Q: The target is an SDR family NAD(P)-dependent oxidoreductase from Pseudomonadota, possibly just one domain of it, and the binder is a nanobody.

Target sequence: MTNTTKTALVTGASRGIGRAIAERLANDGYCVIVNYAGNKESAQETVNIIQAKGGQAVAIQANIARGLG

Starting nanobody: EVQLVESGGGLVQPGGSLRLSCTASGMVSSNVLWGWYRQAPGNQRELAATIVMGTFLLYADSVKGRFTISRDKNTVYLQMNSLKPEDTAVYYCHLELIGRRSPNPEYWGQGTQVTVSS

A model of the two together, with the target as the first chain:
């Protein structure tokens, strides 16, 4: 059984334009990876917003050293 | 409730390889984030590698090309090649269940030591 849900990584998604992009992707049926550098609380807020609308999301802290996929 | 059992750590010379395993106590769906974080002394815990939703692979830049994460049913593996002294850390298995309600439940292993030293 394969997972058919598409996954999207959104950098800088804890607030602002990144948050808005994450919300739109979630509304389109993506599981959204909310990537953040230092503010876990704001990133979790984006996850909460998406889940309140029935979407799937997860917050991942990552260093921007590079290559998050 | 999920328990995670890690194995495969140890002492290895620079350039060597290790393979970590993390087995969950029960069946785990594909709707998860499942992978490895690491913490060296004096540092914050950082992502090493993870699989999201069974298909989306993420690697820290510092390990990309040297580490390979994979999953087989309820076990996740981290193949670590070309190990360097800076890879020395406690490696923690991390599982987060990706649901449609906040908060996502998450689980951590107790950690396994990887030491890269000549």
């Amino acid at each position: 059984m394969t997972n058919t849900t598409k996954t999207a990584l959104v950098t800088g998604a804890s607030r602002g334009i990144g948050r808005a992009i994450a919300e739109r992707l979630a509304n389109d049926g993506y599981c959204v990876i909310v990537n953040y550098a230092g503010n876990k609380e704001s990133a979790q807020e984006t996850v909460n917003i998406i889940q309140a609308k029935g979407g799937q999301a997860v917050a991942i802290q990552a260093n921007i050293a590079r290559g998050l996929g | 409730e999920v328990q995670l059992v890690e194995s495969g750590g140890g002492l290895v010379q620079p350039g060597g390889s290790l393979r970590l395993s993390c087995t969950a106590s029960g069946m785990v769906s594909s709707n998860v984030l499942w992978g490895w974080y690491r913490q060296a002394p004096g540092n914050q815990r950082e992502l090493a590698a993870t699989i999201v939703m069974g298909t989306f692979l993420l690697y820290a830049d510092s390990v990309k090309g040297r580490f390979t994460i994979s999953r087989d049913k309820n076990t996740v593996y981290l193949q670590m090649n070309s190990l360097k002294p800076e890879d020395t850390a406690v490696y923690y298995c991390h599982l987060e269940l990706i649901g449609r309600r906040s908060p996502n439940p998450e689980y951590w292993g107790q950690g396994t030591q990887v030491t890269v030293s000549s």

How does the starting design sit?

A: All structures and outcomes here are computed predictions; none is measured. Numbering runs sequentially along each chain, without an antibody scheme.

The binder's Leu33, Val52, Met53, Phe56, Leu58 and Ile98 cover a largely hydrophobic patch on the target's strands, including Leu9, Cys31, Ile33, Val58 and Ile60. Ser30 and Asn31 in CDR1 hydrogen-bond to Asn3, in the target's N-terminal loop. CDR3 makes hydrogen bonds to the target's helical Asn48 and Gln51 and to the neighbouring strand.

Q: Does S102T, in CDR3, retain less affinity than the starting design?

A: Yes, it is predicted to retain less. Ser102 hydrogen-bonds to the target's Asn48 and, through its backbone, Gln51. Threonine still bonds to both, but the binder's Arg100 loses its hydrogen bond to the target's Gln56. The added methyl may disturb the loop.

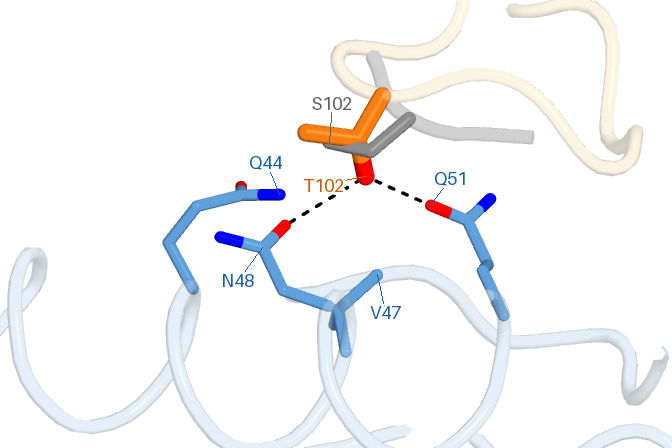
S102T near the target's Asn48 and Gln51, with the old side chain gray, the new one orange and target residues blue. The close-ups each come from a single predicted structure, whose polar contacts are dashed; the text counts only contacts that most of the models share.

Q: How would you characterise the effect of V52L, in CDR2?

A: Strongly unfavourable: predicted binding suffers badly. Leucine rests on the target's Ile33, as valine does, but the binder's Met53 leaves target Thr5, Leu58 leaves target Ile33, and Ile98 loses its backbone bond to target Gln56. The longer side chain probably crowds its neighbours out of position.

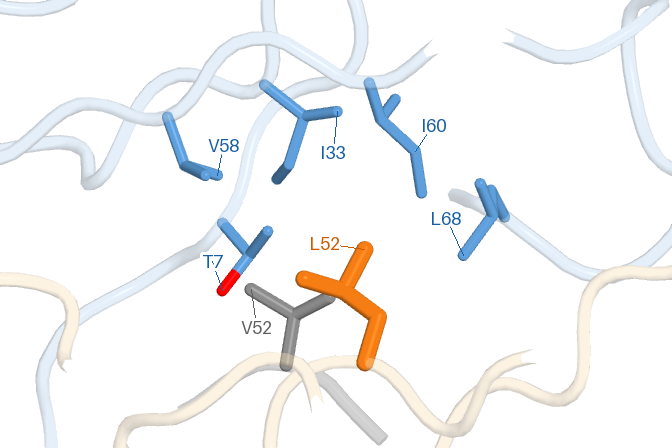
V52L with the target's Thr7, Ile33, Val58 and Ile60.

Q: Does V52A weaken the interaction?

A: Yes, the modelled interaction weakens, though less than with leucine. Alanine keeps touching the target's Ile33, while the binder's Leu58 loses that contact, and new packing elsewhere does not compensate. With both a larger and a smaller residue losing, valine's size appears to fit this spot.

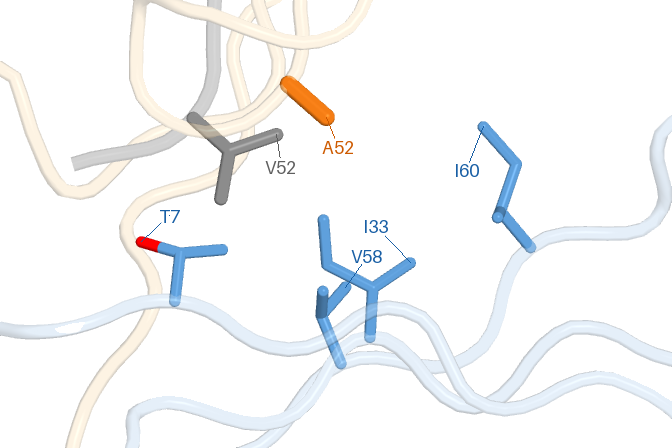
V52A with the target's Thr7, Ile33, Val58 and Ile60.

Q: Is M53F, also in CDR2, an improvement or a regression?

A: A large predicted regression. Met53 lies against the target's Thr5 and Cys31 and makes a backbone hydrogen bond to its Asn3. Phenylalanine keeps only Cys31 and leans onto the target's Gln56, while the binder's Ile98 loses its Cys31 packing and Gln56 bond. A rigid ring seems to intrude where flexible methionine fits.

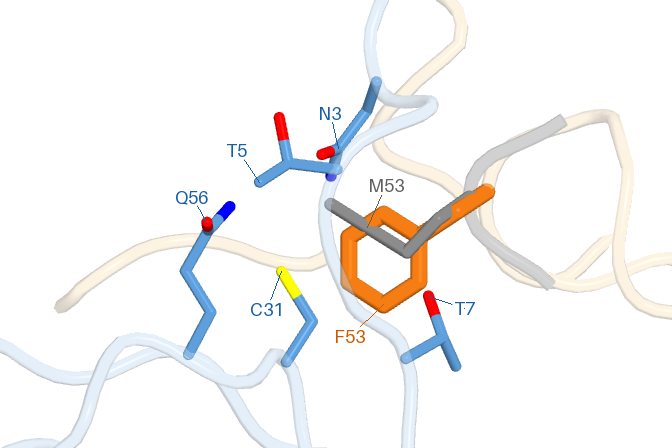
M53F among the target's Asn3, Thr5, Cys31 and Gln56.

Q: Is S102N worse at binding than the starting design?

A: Yes, it is predicted to be worse. The backbone bond to the target's Gln51 survives, but asparagine merely rests against the target's Asn48, where serine forms a hydrogen bond. As with threonine, a larger polar group seems to fit less well.

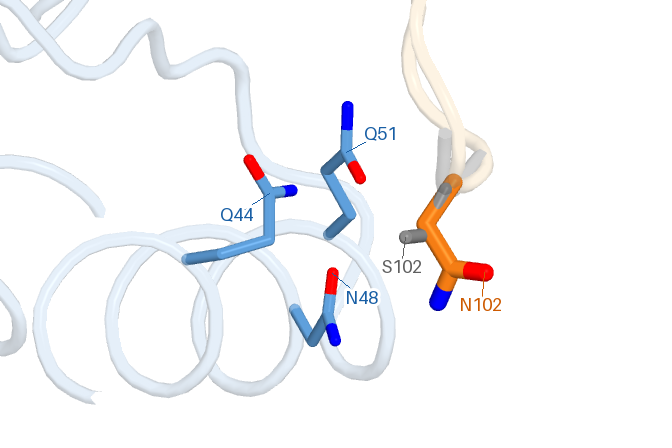
S102N beside the target's Gln44, Asn48 and Gln51.

Q: Is G54E, in CDR2, worth synthesizing if I want tighter binding?

A: Likely so, as predicted binding improves. The binder's Gly54 has no lasting contact, whereas glutamate reaches the backbone of the target's Asn3 and hydrogen-bonds to it. That plausibly secures a loop CDR1 already holds. The G54E variant becomes the working design.

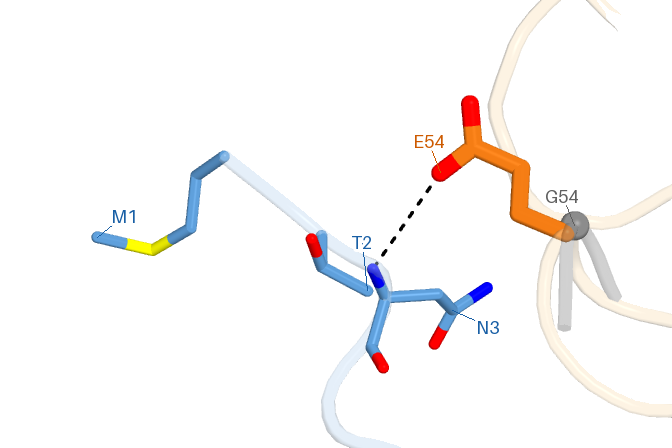
G54E beside the target's Met1, Thr2 and Asn3.

Q: Does S30R, in CDR1, retain less affinity than the working design?

A: Yes, less is expected. Ser30 nestles against the target's Asn3, bonding through both backbone and side chain. Arginine only grazes the target's Thr4 and Thr5, and the binder's Asn31, Met53 and Glu54 also lose contacts with Asn3. These interactions appear to depend on one another.

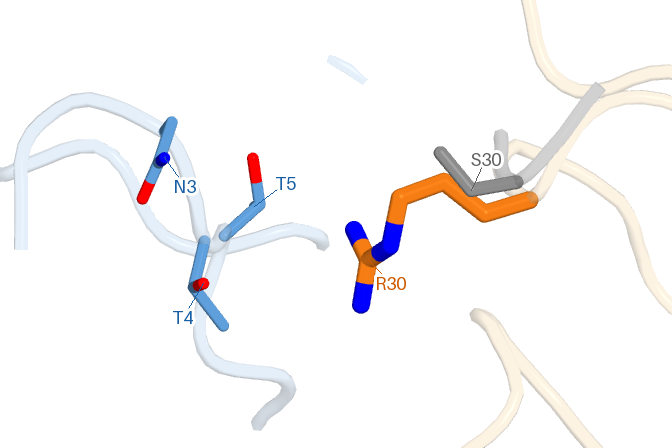
S30R near the target's Asn3, Thr4 and Thr5.

Q: What is the effect of N104R, in CDR3?

A: Very unfavourable to predicted binding. Asn104 bridges the target's helix and strand, hydrogen-bonding to Gln51 and the backbone of Ala57. The arginine variant yields no reliable binding arrangement, so its contacts are uncertain. A long, charged side chain may be unable to replace the compact amide.

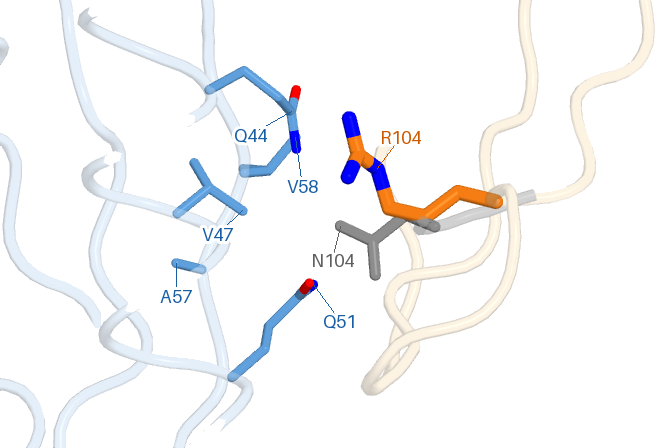
N104R with the target's Val47, Gln51, Ala57 and Val58.

Q: Does R101S, in the same loop, weaken the interaction?

A: No, the computed interaction is essentially unaffected. Arginine and serine both just brush the target's Gln51, so this side chain probably contributes little. The working design keeps Arg101.

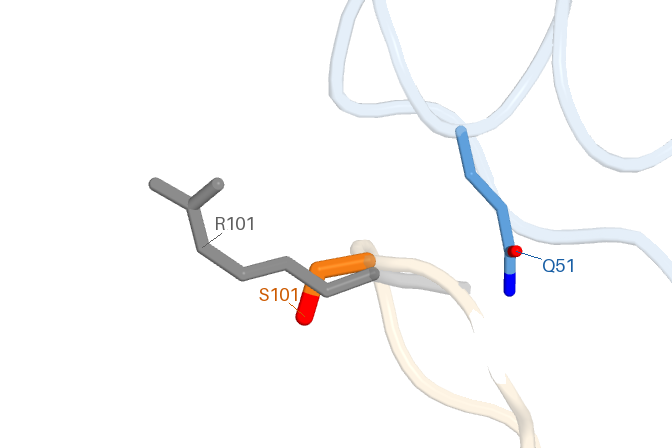
R101S near the target's Gln51.

Q: Is E96R, in CDR3, an improvement or a regression?

A: The model indicates a regression. Arginine lies against the target's Val58, as glutamate does, but the whole binder shifts. It gains contacts, including a hydrogen bond from its Tyr37 to the backbone of target Gln61, while Ser30 lets go of target Asn3. That trade may explain the decline.

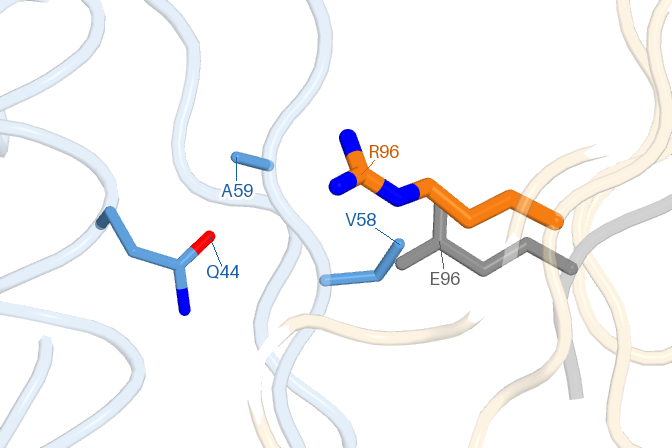
E96R with the target's Gln44, Val58 and Ala59.

Q: Is S30G worse at binding than the working design?

A: Yes, far worse by prediction. Glycine makes no stable contact in place of serine's bonds to the target's Asn3, and the binder's Asn31, Met53 and Glu54 again lose their hold there. Asn31 bonds to target Gln56 instead. Together with S30R, this suggests that serine's small hydroxyl side chain organises the cluster.

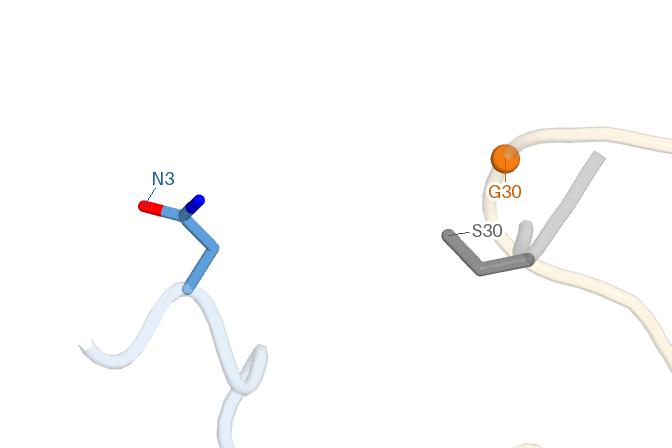
S30G beside the target's Asn3.

Q: With Glu54 now present, is S102N worth synthesizing?

A: No, it is still expected to bind worse. This time asparagine preserves both of serine's bonds, to the target's Asn48 and Gln51, but the binder's Glu54 loses its bond to target Asn3. The missing Asn48 bond therefore cannot be a general explanation; extra bulk here may subtly alter how the binder sits.

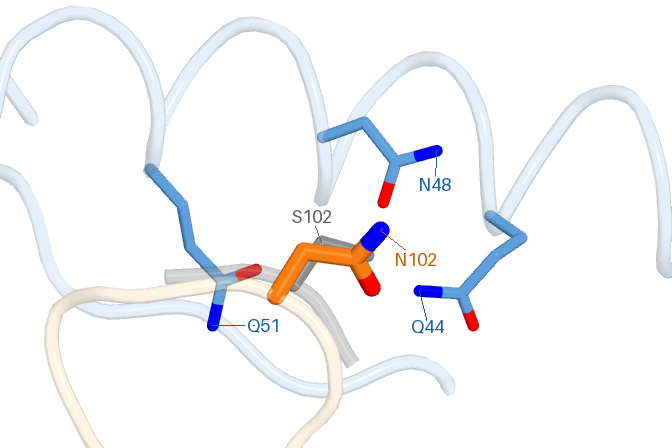
S102N in the Glu54 design, with the target's Gln44, Asn48 and Gln51.

Q: Does F56M, in CDR2, retain less affinity?

A: Yes, much less in the prediction. Phe56 covers the target's Thr7, Leu9 and Ile33. Methionine touches target Arg66 but gives up Leu9, and the binder's Ser30 and Met53 lose contacts with target Asn3. The broad ring probably fills this surface and steadies the binder better than a thin chain.

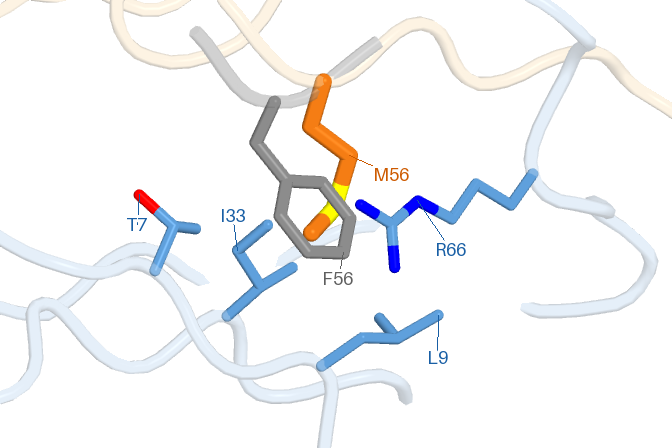
F56M with the target's Thr7, Leu9, Ile33 and Arg66.

Q: How would you characterise E96L?

A: Highly unfavourable: computed binding falls sharply. Glu96 rests on the target's Val58, which might seem to invite leucine, yet the variant has no dependable modelled position. Since arginine also loses, glutamate may help shape CDR3, though the contacts do not establish that.

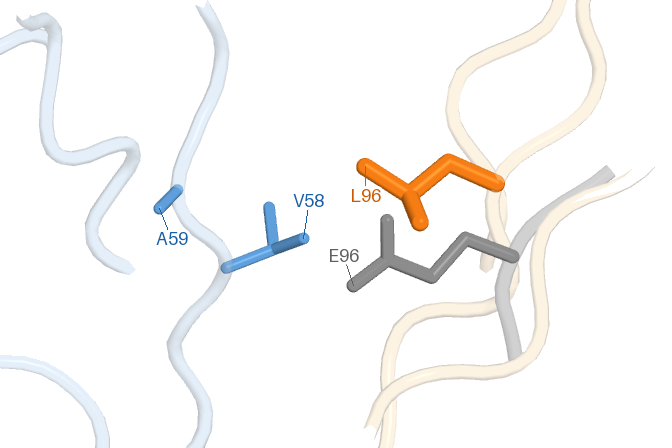
E96L near the target's Val58 and Ala59.

Q: Does T50V, in CDR2, weaken the interaction?

A: No, the predicted interaction tightens. Threonine and valine both only skim the target's Ile60, and the binder's Glu54 gains packing against target Asn3. Replacing a hydroxyl with a methyl preserves shape and may suit the hydrophobic surroundings, but direct contacts explain little. T50V joins G54E in the working design.

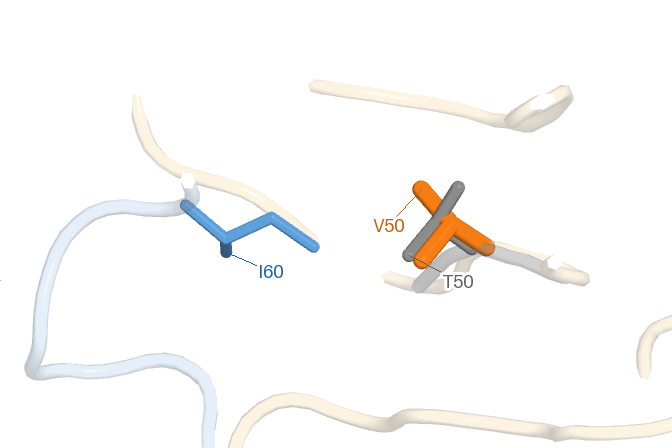
T50V near the target's Ile60.

Q: Is G99R, in CDR3, an improvement or a regression?

A: A predicted improvement, and it is carried forward. Glycine and arginine make the same backbone hydrogen bond to the target's Gln51, so the contacts do not account for the gain. Replacing glycine may simply make the loop less flexible.

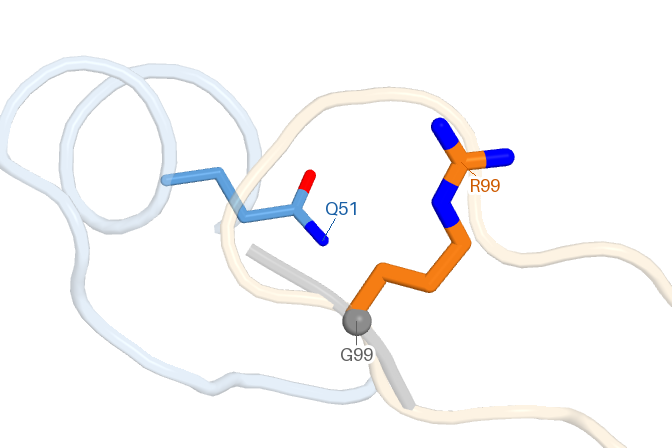
G99R beside the target's Gln51.

Q: Is N104P worse at binding than the working design?

A: Yes, the model makes it much worse. Proline lacks asparagine's side-chain amide, loses the bonds to the target's Gln51 and Ala57, and only brushes its Gln44. The binder's Ser30 and Glu54 also lose bonds to target Asn3. As with arginine, removing the helix-to-strand bridge appears costly.

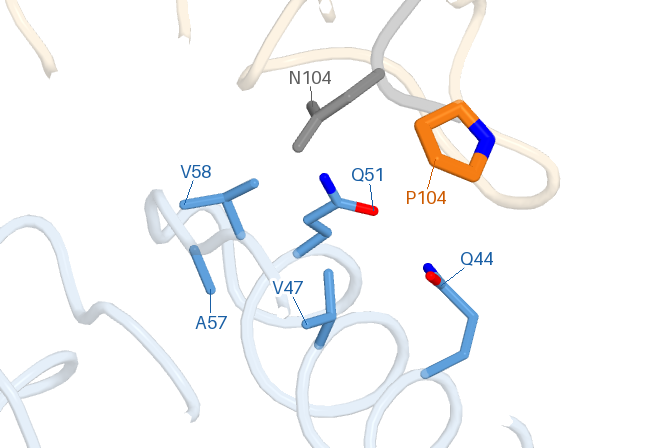
N104P with the target's Gln44, Gln51 and Ala57.

Q: Is T55D, in CDR2, worth synthesizing for tighter binding?

A: No, weaker binding is expected, so it is left out. Thr55 lightly touches the target's Thr2, Asn3, Thr5 and Thr7. Aspartate grazes only Thr7, and the binder's Ser30 detaches from target Asn3. A second negative charge beside the binder's Glu54 may unsettle this region.

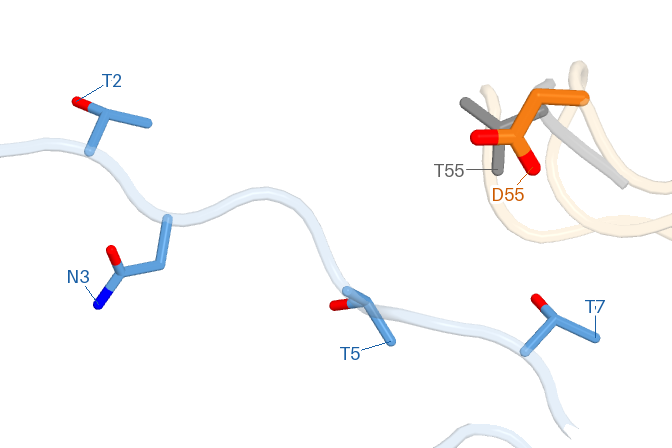
T55D with the target's Thr2, Asn3, Thr5 and Thr7.

Q: Which design is best overall?

A: The one carrying G54E, T50V and G99R. It is predicted to bind far better than the start, with a confidently modelled interface that also has a salt bridge from the binder's Asp61 to the target's Arg66.

Final nanobody: EVQLVESGGGLVQPGGSLRLSCTASGMVSSNVLWGWYRQAPGNQRELAAVIVMETFLLYADSVKGRFTISRDKNTVYLQMNSLKPEDTAVYYCHLELIRRRSPNPEYWGQGTQVTVSS

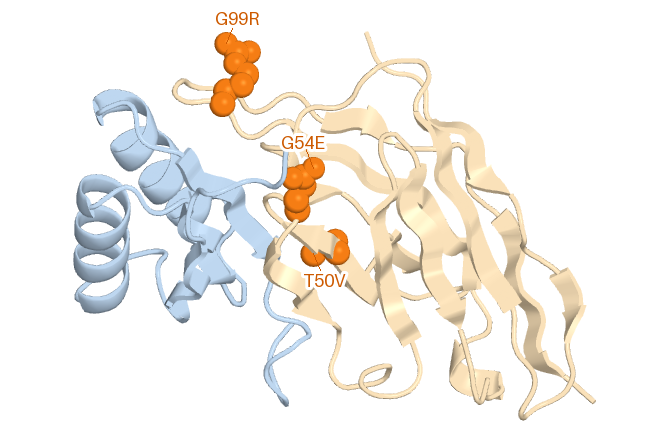
The final complex, with the target pale blue, the binder pale orange and side chains that differ from the start as orange spheres.

Q: What does this target want from a binder?

A: The predictions favour three things. First is a polar grip on the target's Asn3, from the binder's small Ser30, its Asn31 and the longer Glu54. Many losing edits loosen this grip, even from a distance.

Second is well-sized hydrophobic cover for the target's strands: on the binder, valine at 52, flexible methionine at 53 and an aromatic ring at 56, alongside Leu33 and Ile98. Valine is also preferred to threonine at 50.

Third is compact hydrogen bonding to the target's Asn48, Gln51 and Ala57, supplied by the binder's Ser102 and Asn104. In that loop, the predictions also favour glutamate at 96 and arginine over glycine at 99, while 101 tolerates serine.

They disfavour extra bulk at binder positions 30, 52, 53 and 102, trimming 30 or 52, losing the ring at 56, aspartate at 55, and arginine or proline at 104. The gains come from positions whose side chains start with little or no target contact, so the predictions favour refining those and preserving the established anchors.